The starting design is an antibody Fv, a paired heavy and light variable domain, modelled against a polyketide cyclase/dehydrase from Marinobacter. It lies across a patch of the target's strands and loops, with both chains making contact.

Target sequence: MAMYTIEIDETFDVPRNRVFALFADHGRFGKMLGAPVKRIQDSDQADPNGIGSVRKIGIGPLSLEETVIGFEPDSLIEYTITSMSPIRNHMGRIRFEDSGEGGTRVNYTITFEDIVPFTGKVVSAALEQGIRKGIKRVPKLA

Starting design: VH: EVQLVESGGGLVQPGKSLKLSCEASGFDLSRYEMHWVRQAPGRGLESVAYINWNELVTKYADAVKGRFTVSRDNAKNLLFLQMNILKSEDTAMYYCARHDFIGSYWGQGTMVTVSS VL: DIQMTQSPSSLPASLGDRVTINCQASQDISNYLNWYQQKPGKAPKLLIYYASNLADGVPSRFSGSGSGRDSSFTISSLESEDIGSYYCQQTSKLPFTFGPGTKLEIK

A model of the two together, with the target as the first chain:
Amino acid sequence: MAMYTIEIDETFDVPRNRVFALFADHGRFGKMLGAPVKRIQDSDQADPNGIGSVRKIGIGPLSLEETVIGFEPDSLIEYTITSMSPIRNHMGRIRFEDSGEGGTRVNYTITFEDIVPFTGKVVSAALEQGIRKGIKRVPKLA
Amino acid sequence: EVQLVESGGGLVQPGKSLKLSCEASGFDLSRYEMHWVRQAPGRGLESVAYINWNELVTKYADAVKGRFTVSRDNAKNLLFLQMNILKSEDTAMYYCARHDFIGSYWGQGTMVTVSS
Amino acid sequence: DIQMTQSPSSLPASLGDRVTINCQASQDISNYLNWYQQKPGKAPKLLIYYASNLADGVPSRFSGSGSGRDSSFTISSLESEDIGSYYCQQTSKLPFTFGPGTKLEIK
């Protein structure tokens, strides 16, 4: 059983609050990543995308639910899979920092474990490629 | 070898509390989501509670919300179910379970009887 | 919570029969459905996961099909060791709710 880590560190010439808003809104997040995403449960916090909100993601023949477990406005989003999944101990963490001159540094990490040996390598490669491709849309969509 | 052993069941009066334990062995509990499932005598299976691997997400069946609390001590490989304000309809065999995508692992259960 | 139903609730059958048990969900669960066998006094045993996949070590006479809200479980040729109760469980949304069960008996 192996642990996999994806880390994407990118800087954008877009204000931090606008980059955060793009990632925080479940529907806009899905549009950025090119995946069908719908918020199916609102947070009890003032922002409906906050802690406890749940999104449903369609991925080919599989669909998954993710629950937001960390939410600091303009700074941090954390989420985990909360549905049956072929991977386990999944954690997504997105940190937002000022990069100077009104820009934003985004550090996006995903960690998970595979169930069947070596299947995590395929999943990790697919997720990283998908996120790197999608995150390039930040300047356009933010 | 995955093993789950429940304990803490017994006879208890309505309105009282009971705490169940589940000891995991053969795997690192801190890497797995866990469930409590119950079965009343002669009845079907009923999910009770869920807790994710890092304790930040819990879910409960409607019938037990506000009365039951699931928790875990990953360092000791223990899962718990705190049952408050017990009712006769809570009488059941209580199982802890690990549901993987391709596998499901259960203990043998601990019996809880709620009777005056 | 997603409500699950099963039919029939009791199923007498003869050895060698083809047996089918049906399961319905109150909402779309895609293929997120498991089937379990439970012997008296024992914990449930997983037979089918993700609607149609055999769990490890499960005989090929067991099968599952369906998607969305309707699923079925089939034993192609009933054997005496197959007596017990059978439960479907949706795994689409927490909590993972079970059907009420089907008691399979030999006539």

Binder residues carry the prefix H: or L: for the heavy or light chain, and target residues have no prefix. Numbering runs sequentially along each chain rather than following an antibody scheme. All structures here are predictions, and every effect on binding is computed from those models, not measured.

CDR-H1 meets the target at R88, N89 and E113, while CDR-H2 rests on T67, I69, T82, N89 and M91. CDR-H3 covers the loop from M84 to P86 and reaches I115. The light chain approaches M84 as well, along with T82, P61 and S63. Each design below is made from, and compared with, the best one so far, called the parent sequence.

The first mutation is H:Y32→W in CDR-H1, where the tyrosine lies against R88 and hydrogen-bonds to it. Predicted affinity is lower, and the starting design remains the parent sequence. The model cannot place this variant reliably, so its contacts are unknown. Tryptophan is bulkier and lacks the hydroxyl, and it may simply fit less well beside the arginine.

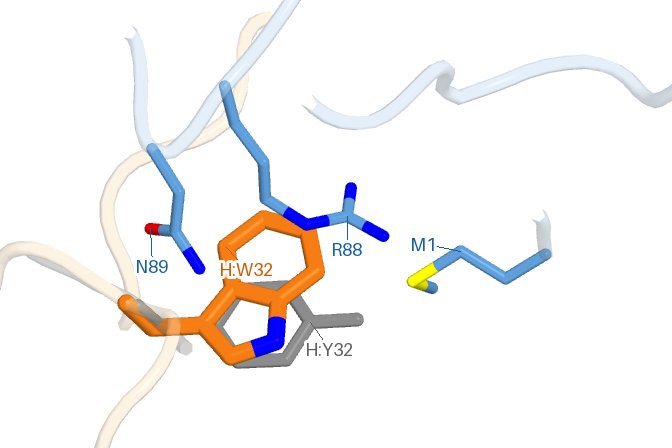
H:Y32→W laid onto the parent's pose near R88 and N89, with the old side chain in gray, the new one in orange and target residues in blue. Only one of the repeated predictions is pictured each time, with dashes for its possible hydrogen bonds; a bond that most other predictions lack is treated as absent in the text.

Next door, H:R31→S replaces an arginine that forms a salt bridge with E113 and a backbone hydrogen bond to N89. This is predicted to weaken binding greatly, and the mutation is dropped. No dependable arrangement of the complex emerges. Serine keeps the backbone but has neither the charge nor the reach to pair with E113, which is the likely cost.

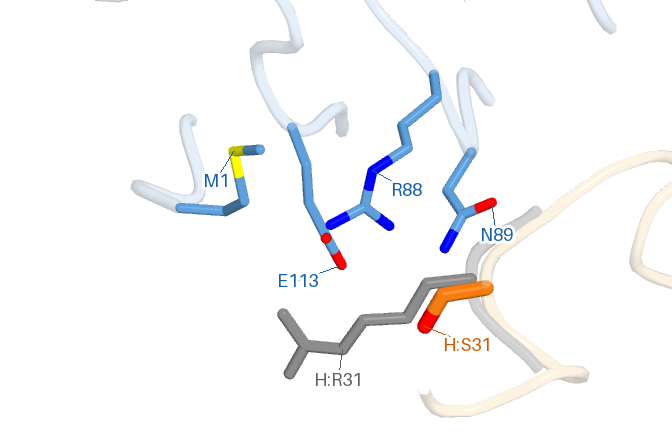
H:R31→S shown with R88, N89 and E113.

H:L56→Y and H:D100→S come together. The leucine, in CDR-H2, sits against I69, and the aspartate, in CDR-H3, only grazes M84. The design is predicted to bind far more weakly and is set aside. Its placement is uncertain, and this pair alone cannot tell us whether the larger ring or the lost charge is responsible.

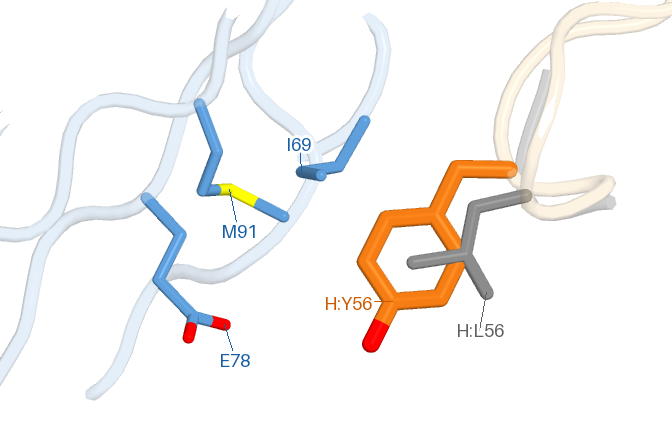
H:L56→Y laid onto the parent's pose, with I69, E78 and M91.

In CDR-L1, L:Y32→K exchanges a tyrosine that contacts S63 and M84 and hydrogen-bonds to the S63 backbone. Predicted affinity is higher, and this design becomes the parent sequence. The lysine hydrogen-bonds to the backbones of both P61 and S63, and nearby L:S30 now touches G60. A flexible chain ending in an amine suits exposed backbone carbonyls, and that fit apparently outweighs the loss of the ring's packing.

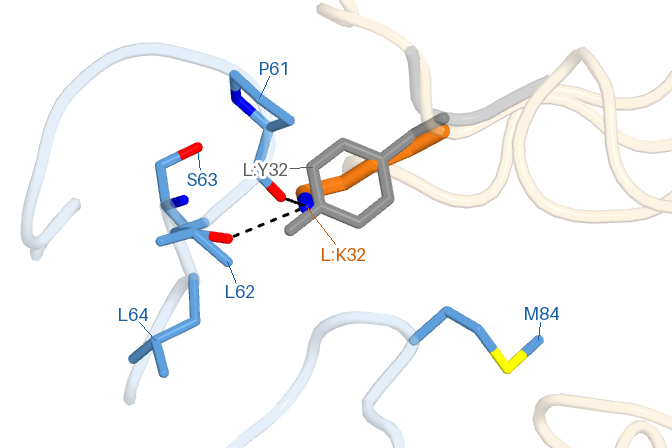
L:Y32→K shown with P61, L62, S63, L64 and M84.

The next design combines H:W53→T with L:T91→N. In the parent sequence, the CDR-H2 tryptophan rests on N89, while the CDR-L3 threonine lies against M84 and shares a backbone-to-backbone hydrogen bond with it. The combination is predicted to be severely damaging and is not kept. The model settles on no trustworthy complex. Both mutations remove nonpolar surface from the interface, so either could contribute.

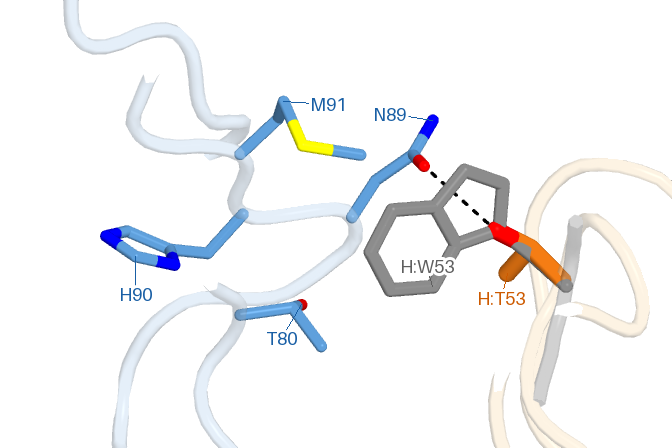
H:W53→T shown with T80, N89, H90 and M91.

H:F101→Y is paired with L:S92→N. The CDR-H3 phenylalanine nestles among M84, S85, P86, I115 and V116, whereas the CDR-L3 serine just brushes E65 and S83. Binding is predicted to weaken, so the parent sequence stands. The tyrosine keeps S85, P86 and I115 but loses M84 and V116, and the asparagine lightly touches K56 and E65. A hydroxyl may sit poorly in such a nonpolar site, although this design does not separate the two mutations.

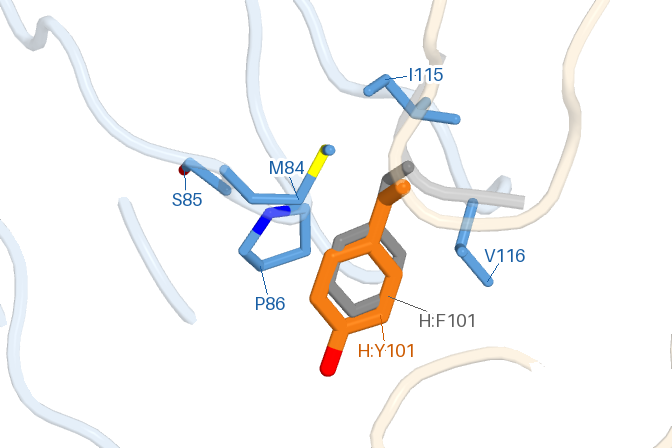
H:F101→Y shown with M84, S85, P86, I115 and V116.

Two light-chain mutations follow, L:D28→E and L:F96→H. The aspartate, in CDR-L1, forms a salt bridge with K56, and the phenylalanine, in CDR-L3, presses on S83 and M84. Predicted affinity is much lower, and neither is carried forward. With no reliable model of the complex, we can only reason from chemistry. Glutamate keeps the charge but shifts it outward, and histidine puts a more polar ring beside the methionine; either might matter.

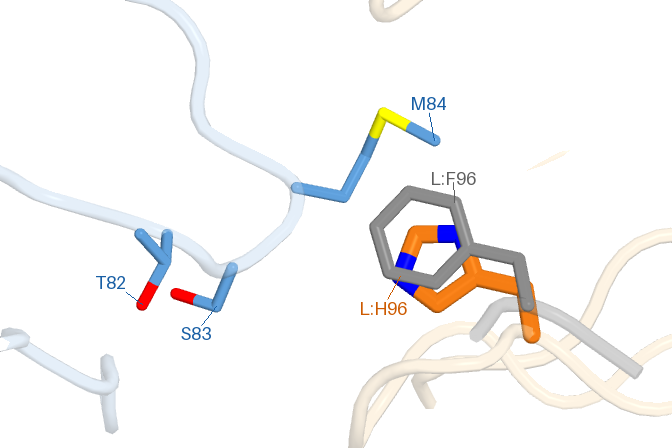
L:F96→H shown with T82, S83 and M84.

H:W53→F returns to the tryptophan that rests on N89, this time as a single mutation. The design is predicted to bind much more weakly and is discarded. Again the binder finds no convincing position. Being aromatic appears insufficient here: both phenylalanine and threonine lack the broad face and ring NH of the indole, which the site may need.

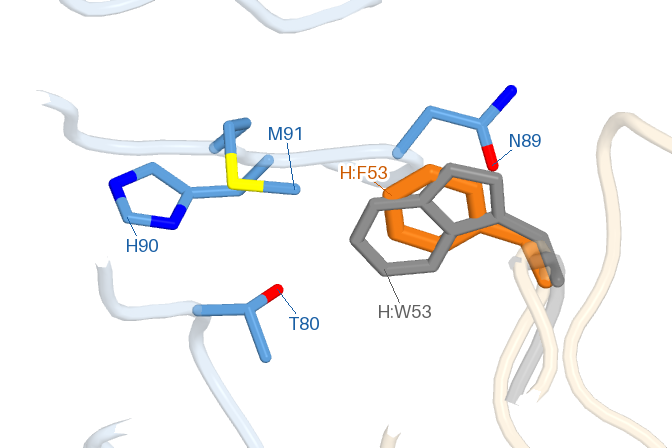
H:W53→F shown with T80, N89, H90 and M91.

H:R31→W revisits the arginine that pairs with E113 and, in the current parent sequence, hydrogen-bonds to the backbone of R88 and N89. It is predicted to be highly damaging, so the arginine stays. The resulting complex is too uncertain to inspect. Since a small and a large neutral residue both fare badly, the positive charge probably matters more than bulk.

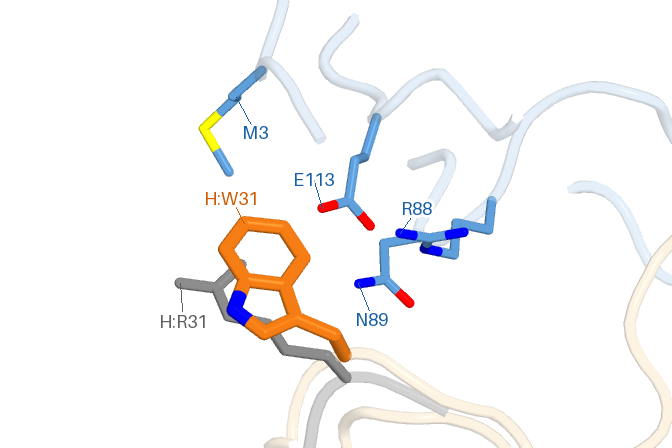
H:R31→W shown with M3, R88, N89 and E113.

H:D100→S is now made by itself, at the aspartate that scarcely reaches M84. Predicted affinity falls sharply, and the parent sequence is unchanged. There is no credible bound model, and so faint a contact does not explain the loss. The aspartate might help hold CDR-H3 in shape. This mutation could also account for the earlier result with H:L56→Y, leaving the effect of that tyrosine unknown.

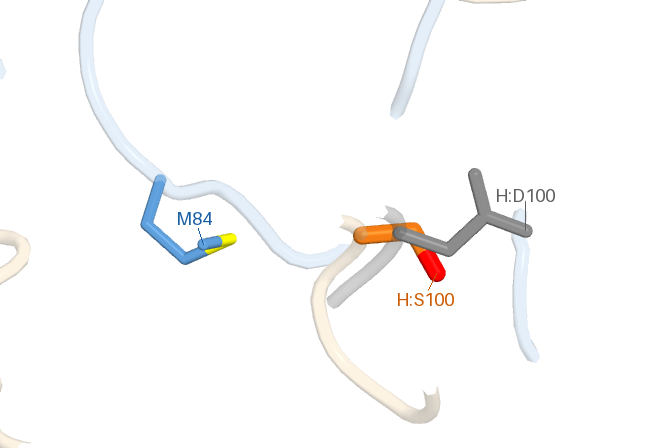
H:D100→S shown with M84.

L:S92→H alters the serine that sits at the fringe of E65 and S83. The mutation is predicted to weaken binding severely and is rejected. The model gives no secure placement, and the old contacts offer little explanation. Perhaps a rigid ring crowds this part of CDR-L3.

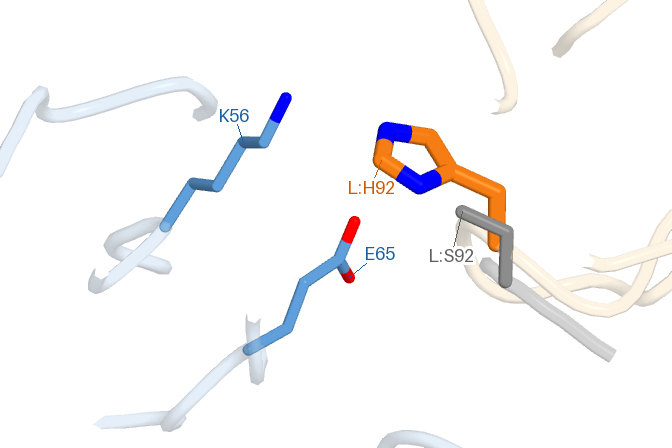
L:S92→H shown with K56 and E65.

One position along, L:K93→R changes a lysine that lies against E65. This design is predicted to bind far more tightly and takes over as the parent sequence. The arginine forms a salt bridge with E65 and also packs against I40, both on the target's strands. Its longer reach and flat guanidinium group probably let it do both at once, enough to offset approaching the like charge of K56.

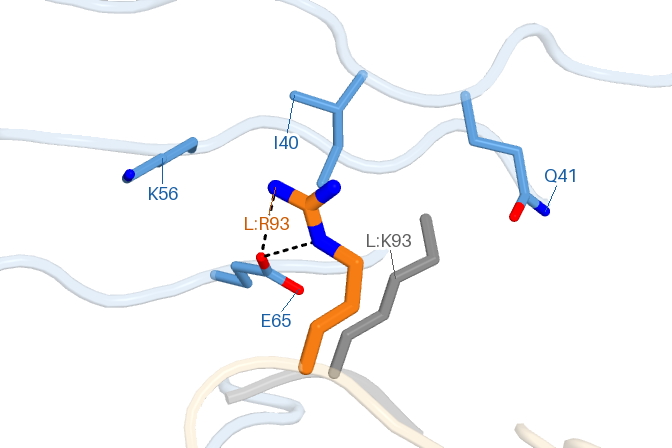
L:K93→R shown with I40, Q41, K56 and E65.

L:S92→N is then made alone, with the serine still only skimming E65 and S83. It is predicted to be tolerated, with affinity about the same, and the parent sequence keeps its serine. The asparagine makes only glancing contact with K56 and E65, suggesting room for a modest polar group, though not for histidine's ring. This also points to H:F101→Y as the likelier cause of the earlier paired loss, although the parent sequence has since changed.

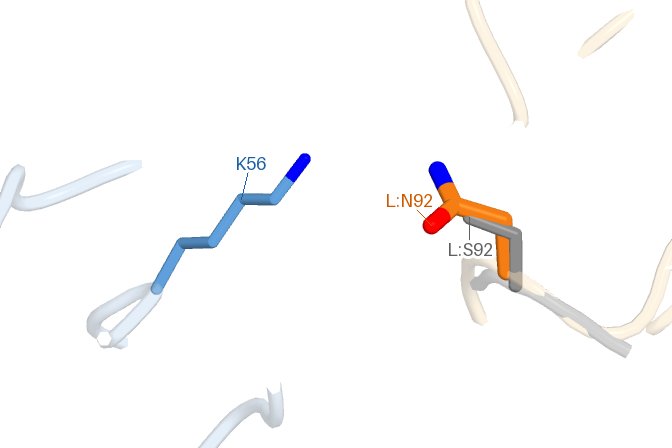
L:S92→N shown with K56.

H:E33→D is combined with L:N31→I. The CDR-H1 glutamate is marginally in touch with I81, as is the CDR-L1 asparagine with P61. Together they are predicted to strengthen binding, and both enter the parent sequence. The aspartate has no consistent target contact, while the isoleucine packs against P61. A nonpolar side chain on a proline ring is a plausible source of the gain, but neither mutation is tested alone.

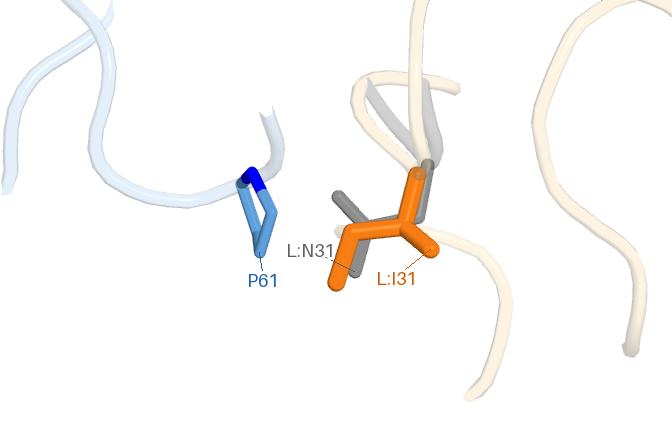
L:N31→I shown with P61.

H:Y32→M and L:L94→M replace the tyrosine lying against R88 and the CDR-L3 leucine lying against T82. Predicted affinity is far lower, and the pair is not adopted. Each methionine keeps its predecessor's partner. H:H99 gains contact with M84, H:I102 gains contact with I115, and H:R31 is no longer close to the like charge of R88. None of this explains the loss; flexible methionines may just fill these sites less snugly.

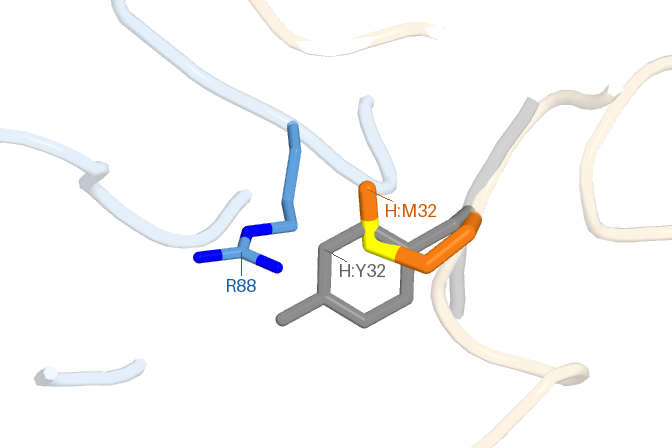
H:Y32→M shown with R88.

The best design overall carries H:E33→D, L:N31→I, L:Y32→K and L:K93→R. It is predicted to bind far more tightly than the starting design, and its interface is modelled with confidence. In that model H:W53 also hydrogen-bonds to T80, and H:K59 to Q41.

Final design: VH: EVQLVESGGGLVQPGKSLKLSCEASGFDLSRYDMHWVRQAPGRGLESVAYINWNELVTKYADAVKGRFTVSRDNAKNLLFLQMNILKSEDTAMYYCARHDFIGSYWGQGTMVTVSS VL: DIQMTQSPSSLPASLGDRVTINCQASQDISIKLNWYQQKPGKAPKLLIYYASNLADGVPSRFSGSGSGRDSSFTISSLESEDIGSYYCQQTSRLPFTFGPGTKLEIK

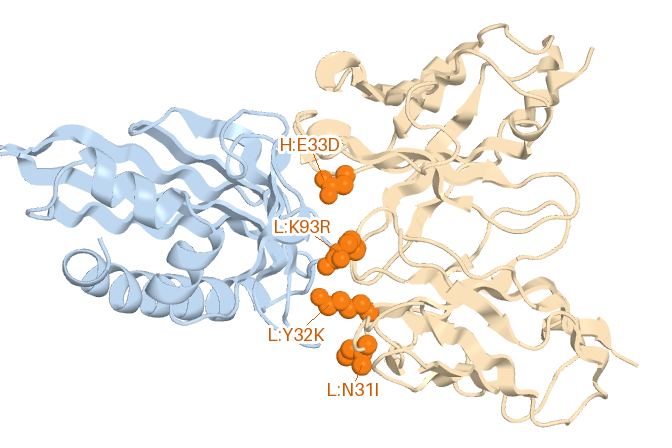
The whole final complex, with the target in pale blue, the binder in pale orange and the side chains that differ from the start as orange spheres.

For this target, the predictions favor a largely nonpolar center flanked by well-placed positive charges. The center is the loop around M84, covered by phenylalanines at H:101 and L:96 together with L:T91, while L:L94 and H:V57 rest on T82. On the heavy-chain side, they favor arginine at H:31 for E113, tyrosine at H:32 against R88 and tryptophan at H:53 over N89 and M91. On the light-chain side, they favor arginine at L:93 for E65 and I40, lysine at L:32 for the backbone around P61 and S63, and probably a nonpolar residue at L:31 against P61.

The predictions argue against neutralizing H:R31, shrinking H:W53, enlarging H:Y32, placing histidine at L:92 and, less certainly, adding a hydroxyl to H:F101. They also favor keeping H:D100, a reminder that a residue making little contact with the target is not necessarily free to change.